Design review of a nanobody against a Ruegeria Arm DNA-binding domain-containing protein

The target was an Arm DNA-binding domain-containing protein from Ruegeria, possibly a single domain of it. Its site combined strands bearing basic and hydrophobic side chains with a helical surface and several loops. All structures and binding effects here were predicted by computation, not measured.

Target sequence: MFKLAKRAVEGLSIEAKEYLVWDRDMRGFGLRLYPSNKKTYPVQYRAGRRTRRITIGQHGVLTVEEARTQAKQPLGDVARVGPFR

Starting nanobody: QVQLQESGGGLVQAGESLRLSCAASGGTFSIKVMGWFRQAPGKEREFVASIRWSDGQTYAMDFVKGRFTISRDNSKNTLYLQMNSLKPEDTAVYYCAASRNKFWSEDADLYDYWGQGTQVTVSS

Here is the predicted structure of the unmutated complex.
Amino acid sequence: MFKLAKRAVEGLSIEAKEYLVWDRDMRGFGLRLYPSNKKTYPVQYRAGRRTRRITIGQHGVLTVEEARTQAKQPLGDVARVGPFR
Amino acid sequence: QVQLQESGGGLVQAGESLRLSCAASGGTFSIKVMGWFRQAPGKEREFVASIRWSDGQTYAMDFVKGRFTISRDNSKNTLYLQMNSLKPEDTAVYYCAASRNKFWSEDADLYDYWGQGTQVTVSS
Repeated sequence: MFKLAKRAVEGLSIEAKEYLVWDRDMRGFGLRLYPSNKKTYPVQYRAGRRTRRITIGQHGVLTVEEARTQAKQPLGDVARVGPFR
Repeated sequence: QVQLQESGGGLVQAGESLRLSCAASGGTFSIKVMGWFRQAPGKEREFVASIRWSDGQTYAMDFVKGRFTISRDNSKNTLYLQMNSLKPEDTAVYYCAASRNKFWSEDADLYDYWGQGTQVTVSS
């Protein structure tokens, strides 16, 4: 894990399969890279026994900091509802 | 209460095209994202593509890129799926789904409203 900042996001290499990297500072916030070079910002959290994932937006439409700011809402809502396991 | 009604399914030959429609009615002001899932016999329901209603931005699985195009008509509260170059493996029941959440998801459990489905059958 490492700090997701503009330089880090733009420096990640494309691989043959899609992959995820997770932000060091905001648990559950990450970056999903596709072989097409598409990059999206997922938020992943637990709801009861299930792991849920939503997409905040695409890099290029949002900056990483805009995506991080938006990610605070769903991650904050999960914390209010209950602890994940 | 929001209601979703799919149409446009049918039997086609491989290589042909179909356009699916999904009309939304009842309380539609709460809908933020609409999308398509599909379920082949004996398989789990699979996300295909979705569109955010406010700005038309799309999120789609890579396996349908270049062949399927999702679109909308705001004036009719209607979602479309244009399916080109159909293959037998595209055979499935196609479901329209809608969410009150402004963020996209591949997880069917995060969609609040569902249609009854329309059958698409692609023969070789």

Numbering is sequential along each chain and follows no antibody scheme. Each trial mutated the best design so far, called the parent.

Trial 1 made Y59F+F103W+W104F. In CDR2, Tyr59 had hydrogen-bonded to target Arg32 and Tyr34. In CDR3, Phe103 had rested on target Ile54, Thr55, Ile56 and Pro74, and Trp104 on Thr55, Ile56 and Gly57. The modelled variant bound more favorably than the starting design and became the parent. Phe59 now lay against target Thr40 and Thr55, while Trp103 spanned target Ile54, Ile56, Gln70, Gln73 and Pro74. Phe104 kept the backbone hydrogen bond to target Thr55, though binder Ser105 lost its bond to the target's Arg53 backbone. The larger ring at 103 may have bridged strand and helix better, but no mutation was isolated.

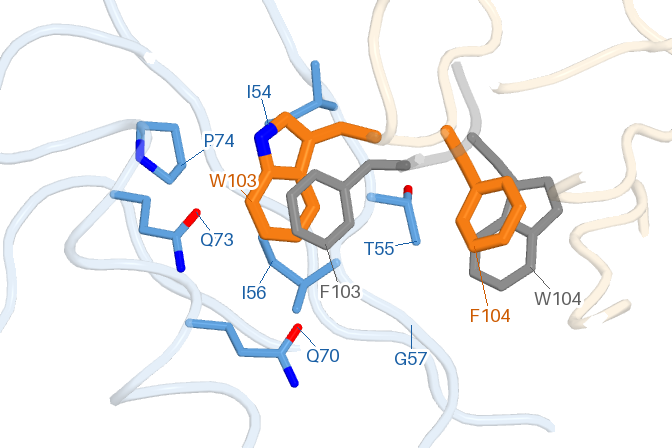
F103W+W104F, with old side chains gray, new ones orange and target residues blue, including Ile54, Thr55, Ile56 and Pro74. Only one of the repeated predictions is pictured each time, with dashes for its possible hydrogen bonds; the text counts only contacts that most of the models share.

Trial 2 made V33I+N101G+D109W. Binder Val33 and Asn101 had no lasting contacts, while Asp109 formed a salt bridge with target Arg50. Predicted binding versus the parent was weaker. Trp109 leaned on target Arg52, Gly101 grazed target Arg85, Ile33 stayed clear, and Ser105 regained its hydrogen bond. The cost could have come from the lost salt bridge or either accompanying mutation.

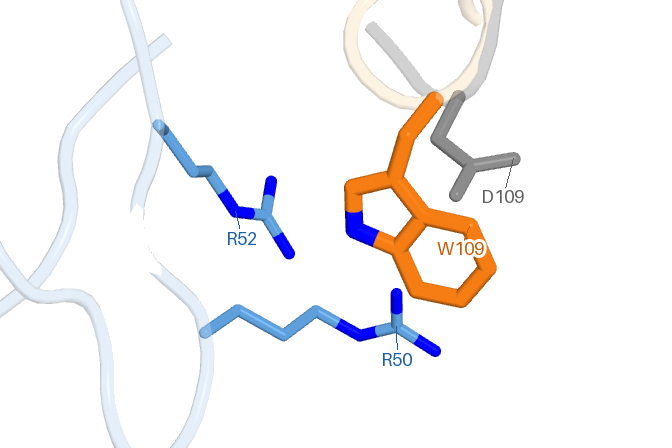
D109W with target Arg50 and Arg52.

Trial 3 made V33I+D109W, again replacing the noncontacting valine and the aspartate paired with target Arg50. The computed effect was to reduce binding relative to the parent. No reliable placement emerged, but the loss evidently did not require N101G.

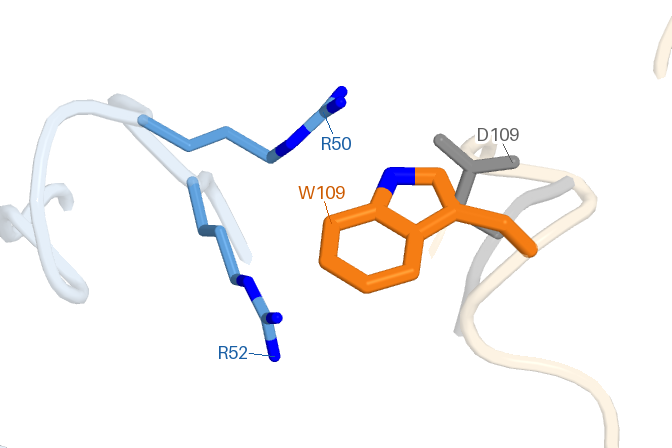
D109W beside target Arg50 and Arg52.

Trial 4 made R52K+F104Y. The binder's Arg52 had brushed target Ile56, and Phe104 had lain against target Thr55. Relative to the parent, the pair greatly weakened the predicted association. The geometry was uncertain, so neither the lost guanidinium nor the added hydroxyl could be blamed.

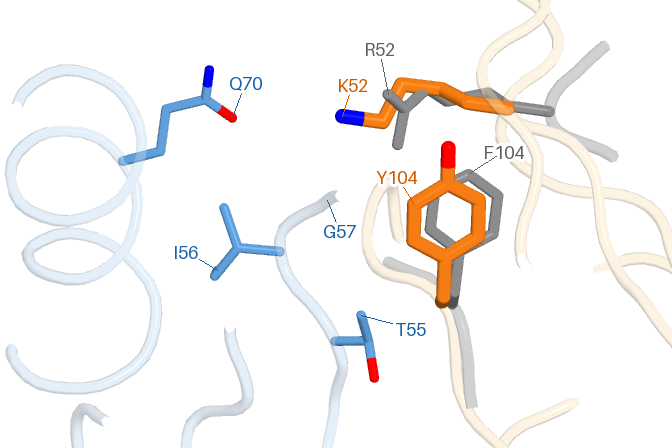
R52K+F104Y with target Thr55, Ile56, Gly57 and Gln70.

Trial 5 made F59Y+D109R. Phe59 had touched target Thr40 and Thr55, and Asp109 had paired with target Arg50. The bottom line was much poorer predicted binding. No dependable structure resulted, although a positive charge near the target's arginines plausibly caused repulsion.

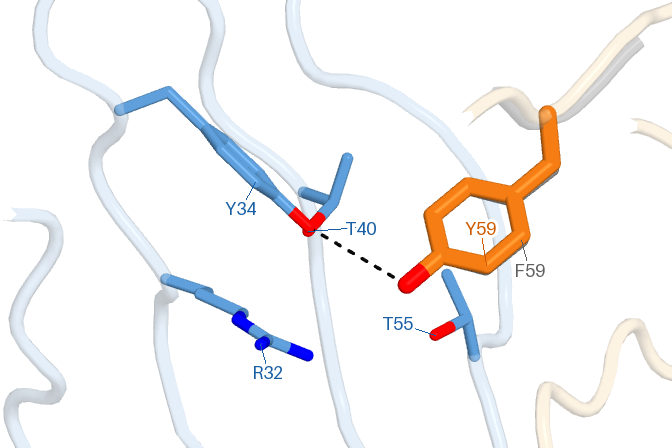
F59Y with target Arg32, Tyr34, Thr40 and Thr55.

Trial 6 made Q57M+F59L in CDR2, where Gln57 had contacted target Val61 and Phe59 the two target threonines. This was predicted to be an affinity-reducing change. The new contacts were unresolved; leucine may have covered the threonines less well than a flat ring.

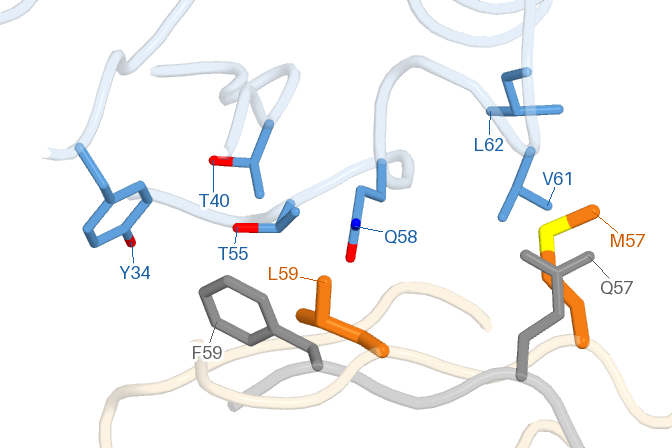
Q57M+F59L with target Thr40, Thr55, Gln58 and Val61.

Trial 7 made F59Y+W103Y, altering the ring on target Thr40 and Thr55 and the ring reaching from target Ile54 to Pro74. The modelled variant bound far less favorably than the parent. It had no clear binding orientation, though hydroxyls might have been awkward at either packing position.

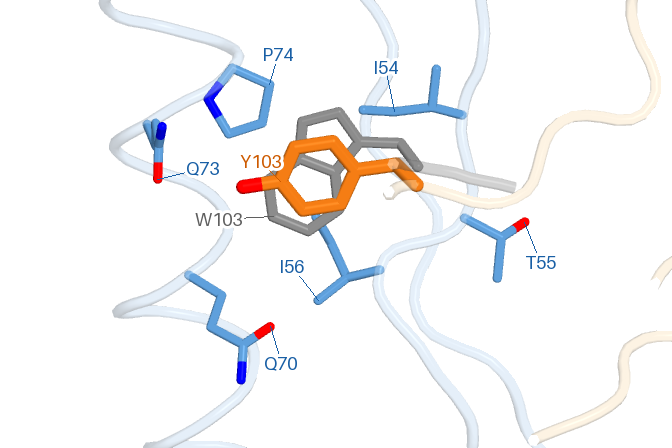
W103Y with target Ile54, Ile56, Gln70, Gln73 and Pro74.

Trial 8 made W103K alone, replacing the indole that lay across the target's Ile54, Ile56 and adjoining helix. Against the parent, predicted binding was far weaker. The variant could not be placed reliably, but a thin, charged lysine probably suited this largely nonpolar patch badly.

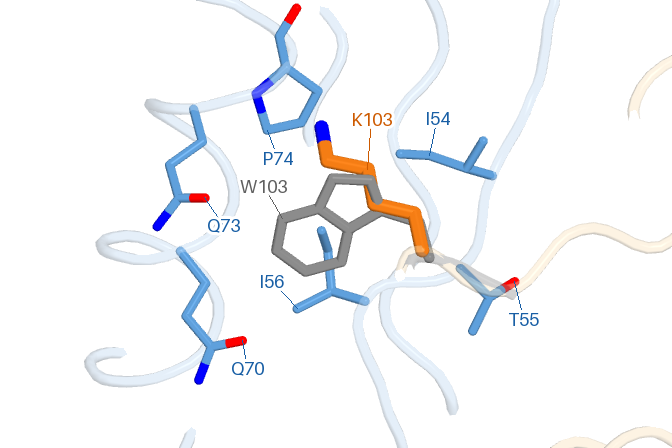
W103K laid onto the parent's pose, with target Ile54, Ile56 and Pro74.

Trial 9 made K32I+K102D. Binder Lys32, in CDR1, had no persistent partner, and Lys102 only skimmed target Gln73. The computed effect was a large reduction in binding. The complex was poorly defined, and the parent's sparse contacts here did not explain the loss.

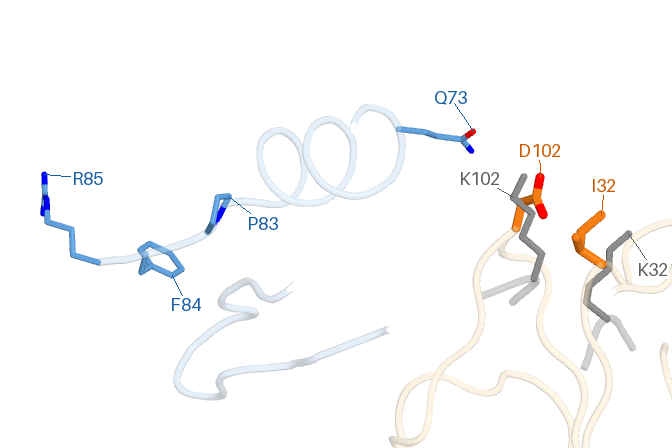
K32I+K102D with target Gln73, Pro83, Phe84 and Arg85.

Trial 10 made W103Y alone, at the tryptophan touching target Ile54, Ile56, Gln70, Gln73 and Pro74. Relative to the parent, it sharply weakened the modelled association. No trustworthy contacts emerged. Aromatic character alone was insufficient, suggesting that the patch favored the indole's breadth or disfavored a hydroxyl.

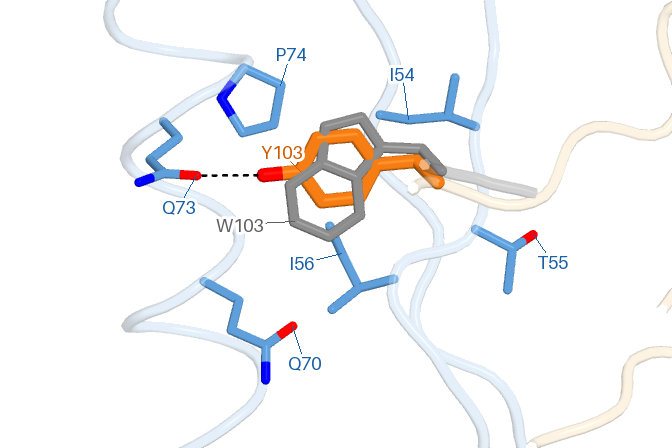
W103Y beside target Ile54, Ile56, Gln70, Gln73 and Pro74.

Trial 11 made E106T+D109Q+L110Y in CDR3. Glu106 and Asp109 had formed salt bridges with target Arg32 and Arg50 respectively, and Leu110 had rested on target Arg52. The result was far poorer predicted binding. The arrangement was uncertain, but removing two acids facing a basic surface was a plausible cause.

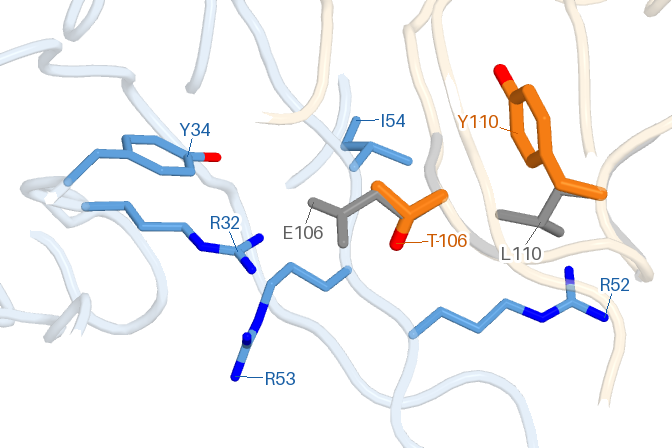
E106T+L110Y laid onto the parent's pose, with target Arg32, Arg52 and Ile54.

Trial 12 made R100A, at a CDR3 arginine without a stable target contact. The change was predicted to be roughly neutral for affinity, and the parent was retained. Ala100 also had no steady partner, while binder Ser105 recovered its bond to the target's Arg53 backbone. The arginine appeared dispensable.

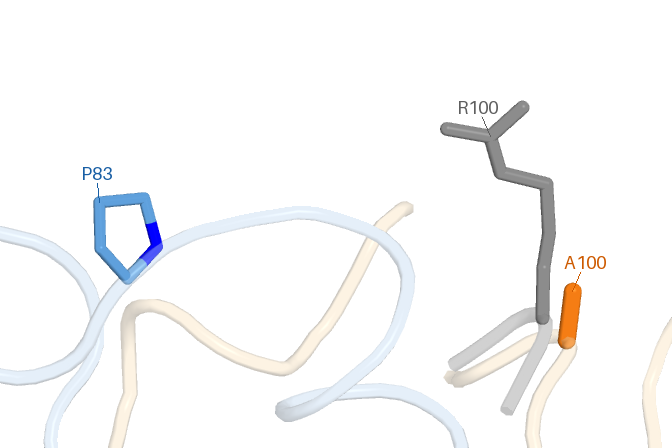
R100A with target Pro83.

Trial 13 made F59L+E106D. Phe59 had covered target Thr40 and Thr55, and Glu106 had paired with target Arg32. In the modelled complex, the variant bound less favorably than the parent. Asp106 kept the salt bridge, whereas Leu59 reached only target Thr55. Reduced packing would fit both trials containing F59L, though the shorter acid could also have contributed.

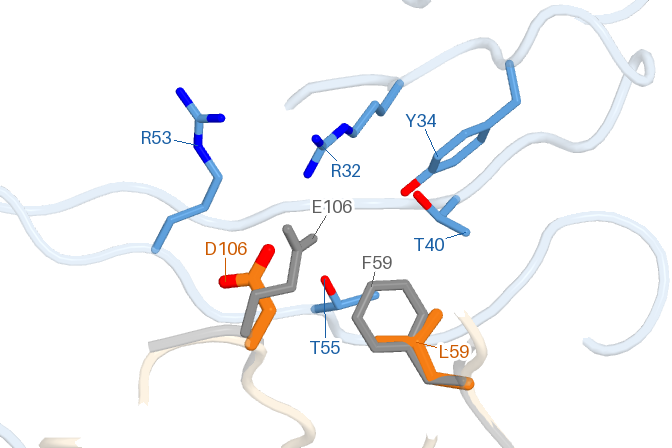
F59L+E106D with target Arg32, Thr40 and Thr55.

Trial 14 made N101G+L110Y. Asn101 had lacked a regular contact, and Leu110 had touched target Arg52. Predicted binding versus the parent was stronger, and both mutations were carried forward. Tyr110 lay against target Ile54 and made a backbone hydrogen bond to target Arg85, which Gly101 lightly touched. Framework Asp62 also gained a salt bridge with target Lys38. The new contacts at 110 probably helped, perhaps with glycine giving the loop freedom, but each mutation had also appeared in a losing combination.

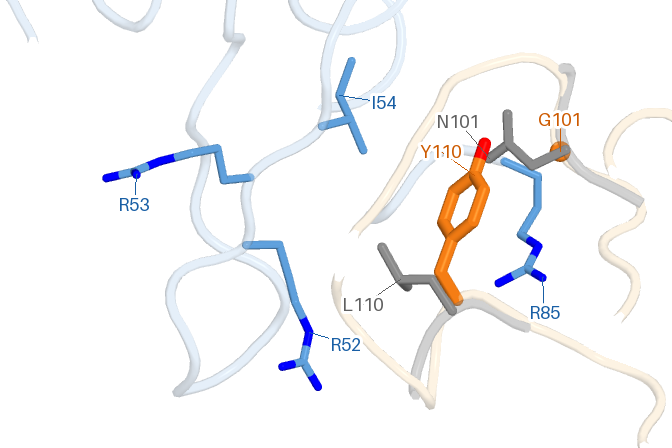
N101G+L110Y with target Arg52, Arg53, Ile54 and Arg85.

Trial 15 made E106R, reversing the charge that paired with target Arg32. Its computed effect was to reduce binding greatly relative to the new parent. No convincing complex emerged; most likely an attraction had become repulsion between arginines.

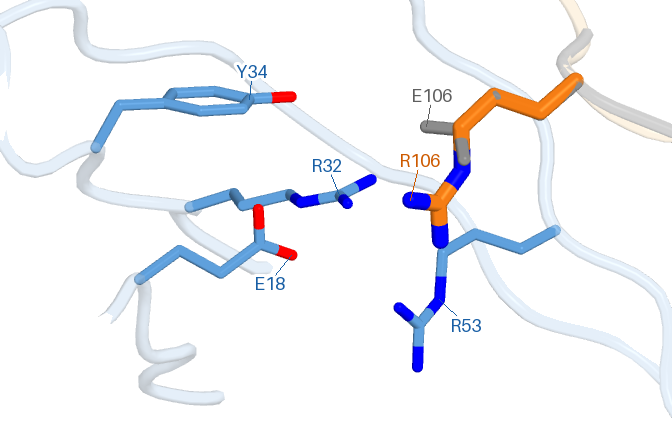
E106R laid onto the parent's pose, with target Glu18, Arg32, Tyr34 and Arg53.

Trial 16 made D109W alone. In this parent, Asp109 formed its salt bridge with target Arg52. The mutation strengthened the predicted association and was kept. Trp109 lay against target Arg52 and Ile54, where broad indole packing apparently outweighed the lost charge pair. The earlier losing variants with Trp109 both carried V33I and lacked Tyr110, and either difference could explain the reversal.

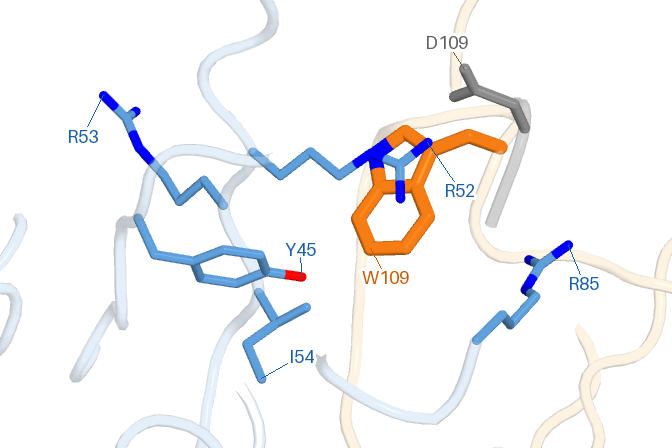
D109W with target Tyr45, Arg52, Ile54 and Arg85.

The best design was this last variant, Y59F+N101G+F103W+W104F+D109W+L110Y. It was predicted to bind far better than the start, with moderate confidence in its interface.

Final sequence: QVQLQESGGGLVQAGESLRLSCAASGGTFSIKVMGWFRQAPGKEREFVASIRWSDGQTFAMDFVKGRFTISRDNSKNTLYLQMNSLKPEDTAVYYCAASRGKWFSEDAWYYDYWGQGTQVTVSS

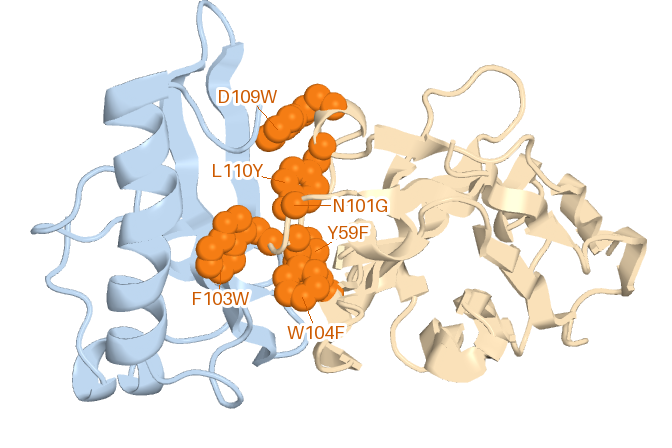
The final complex, with the target pale blue, the binder pale orange and side chains differing from the start as orange spheres.

Overall, the predictions favored an aromatic CDR3 around target Ile54. The clearest preference was for tryptophan at binder position 103, between strand and helix. Trp109 helped in a design already carrying Gly101 and Tyr110. Phe59 and Phe104 covered target Thr55, with a backbone hydrogen bond from 104, although neither was tested alone.

Around that core, the predictions favored an acid at 106 facing target Arg32. The final model also paired binder Asp112 with target Arg85, Lys102 with target Gln73 and Gln57 with target Val61, while framework residues met target Tyr34, Ser36 and Lys38. The predictions argued against lysine or tyrosine at binder position 103 and arginine at 106. Less certainly, since they came only in combinations, they also disfavored leucine or tyrosine at 59 and arginine at 109.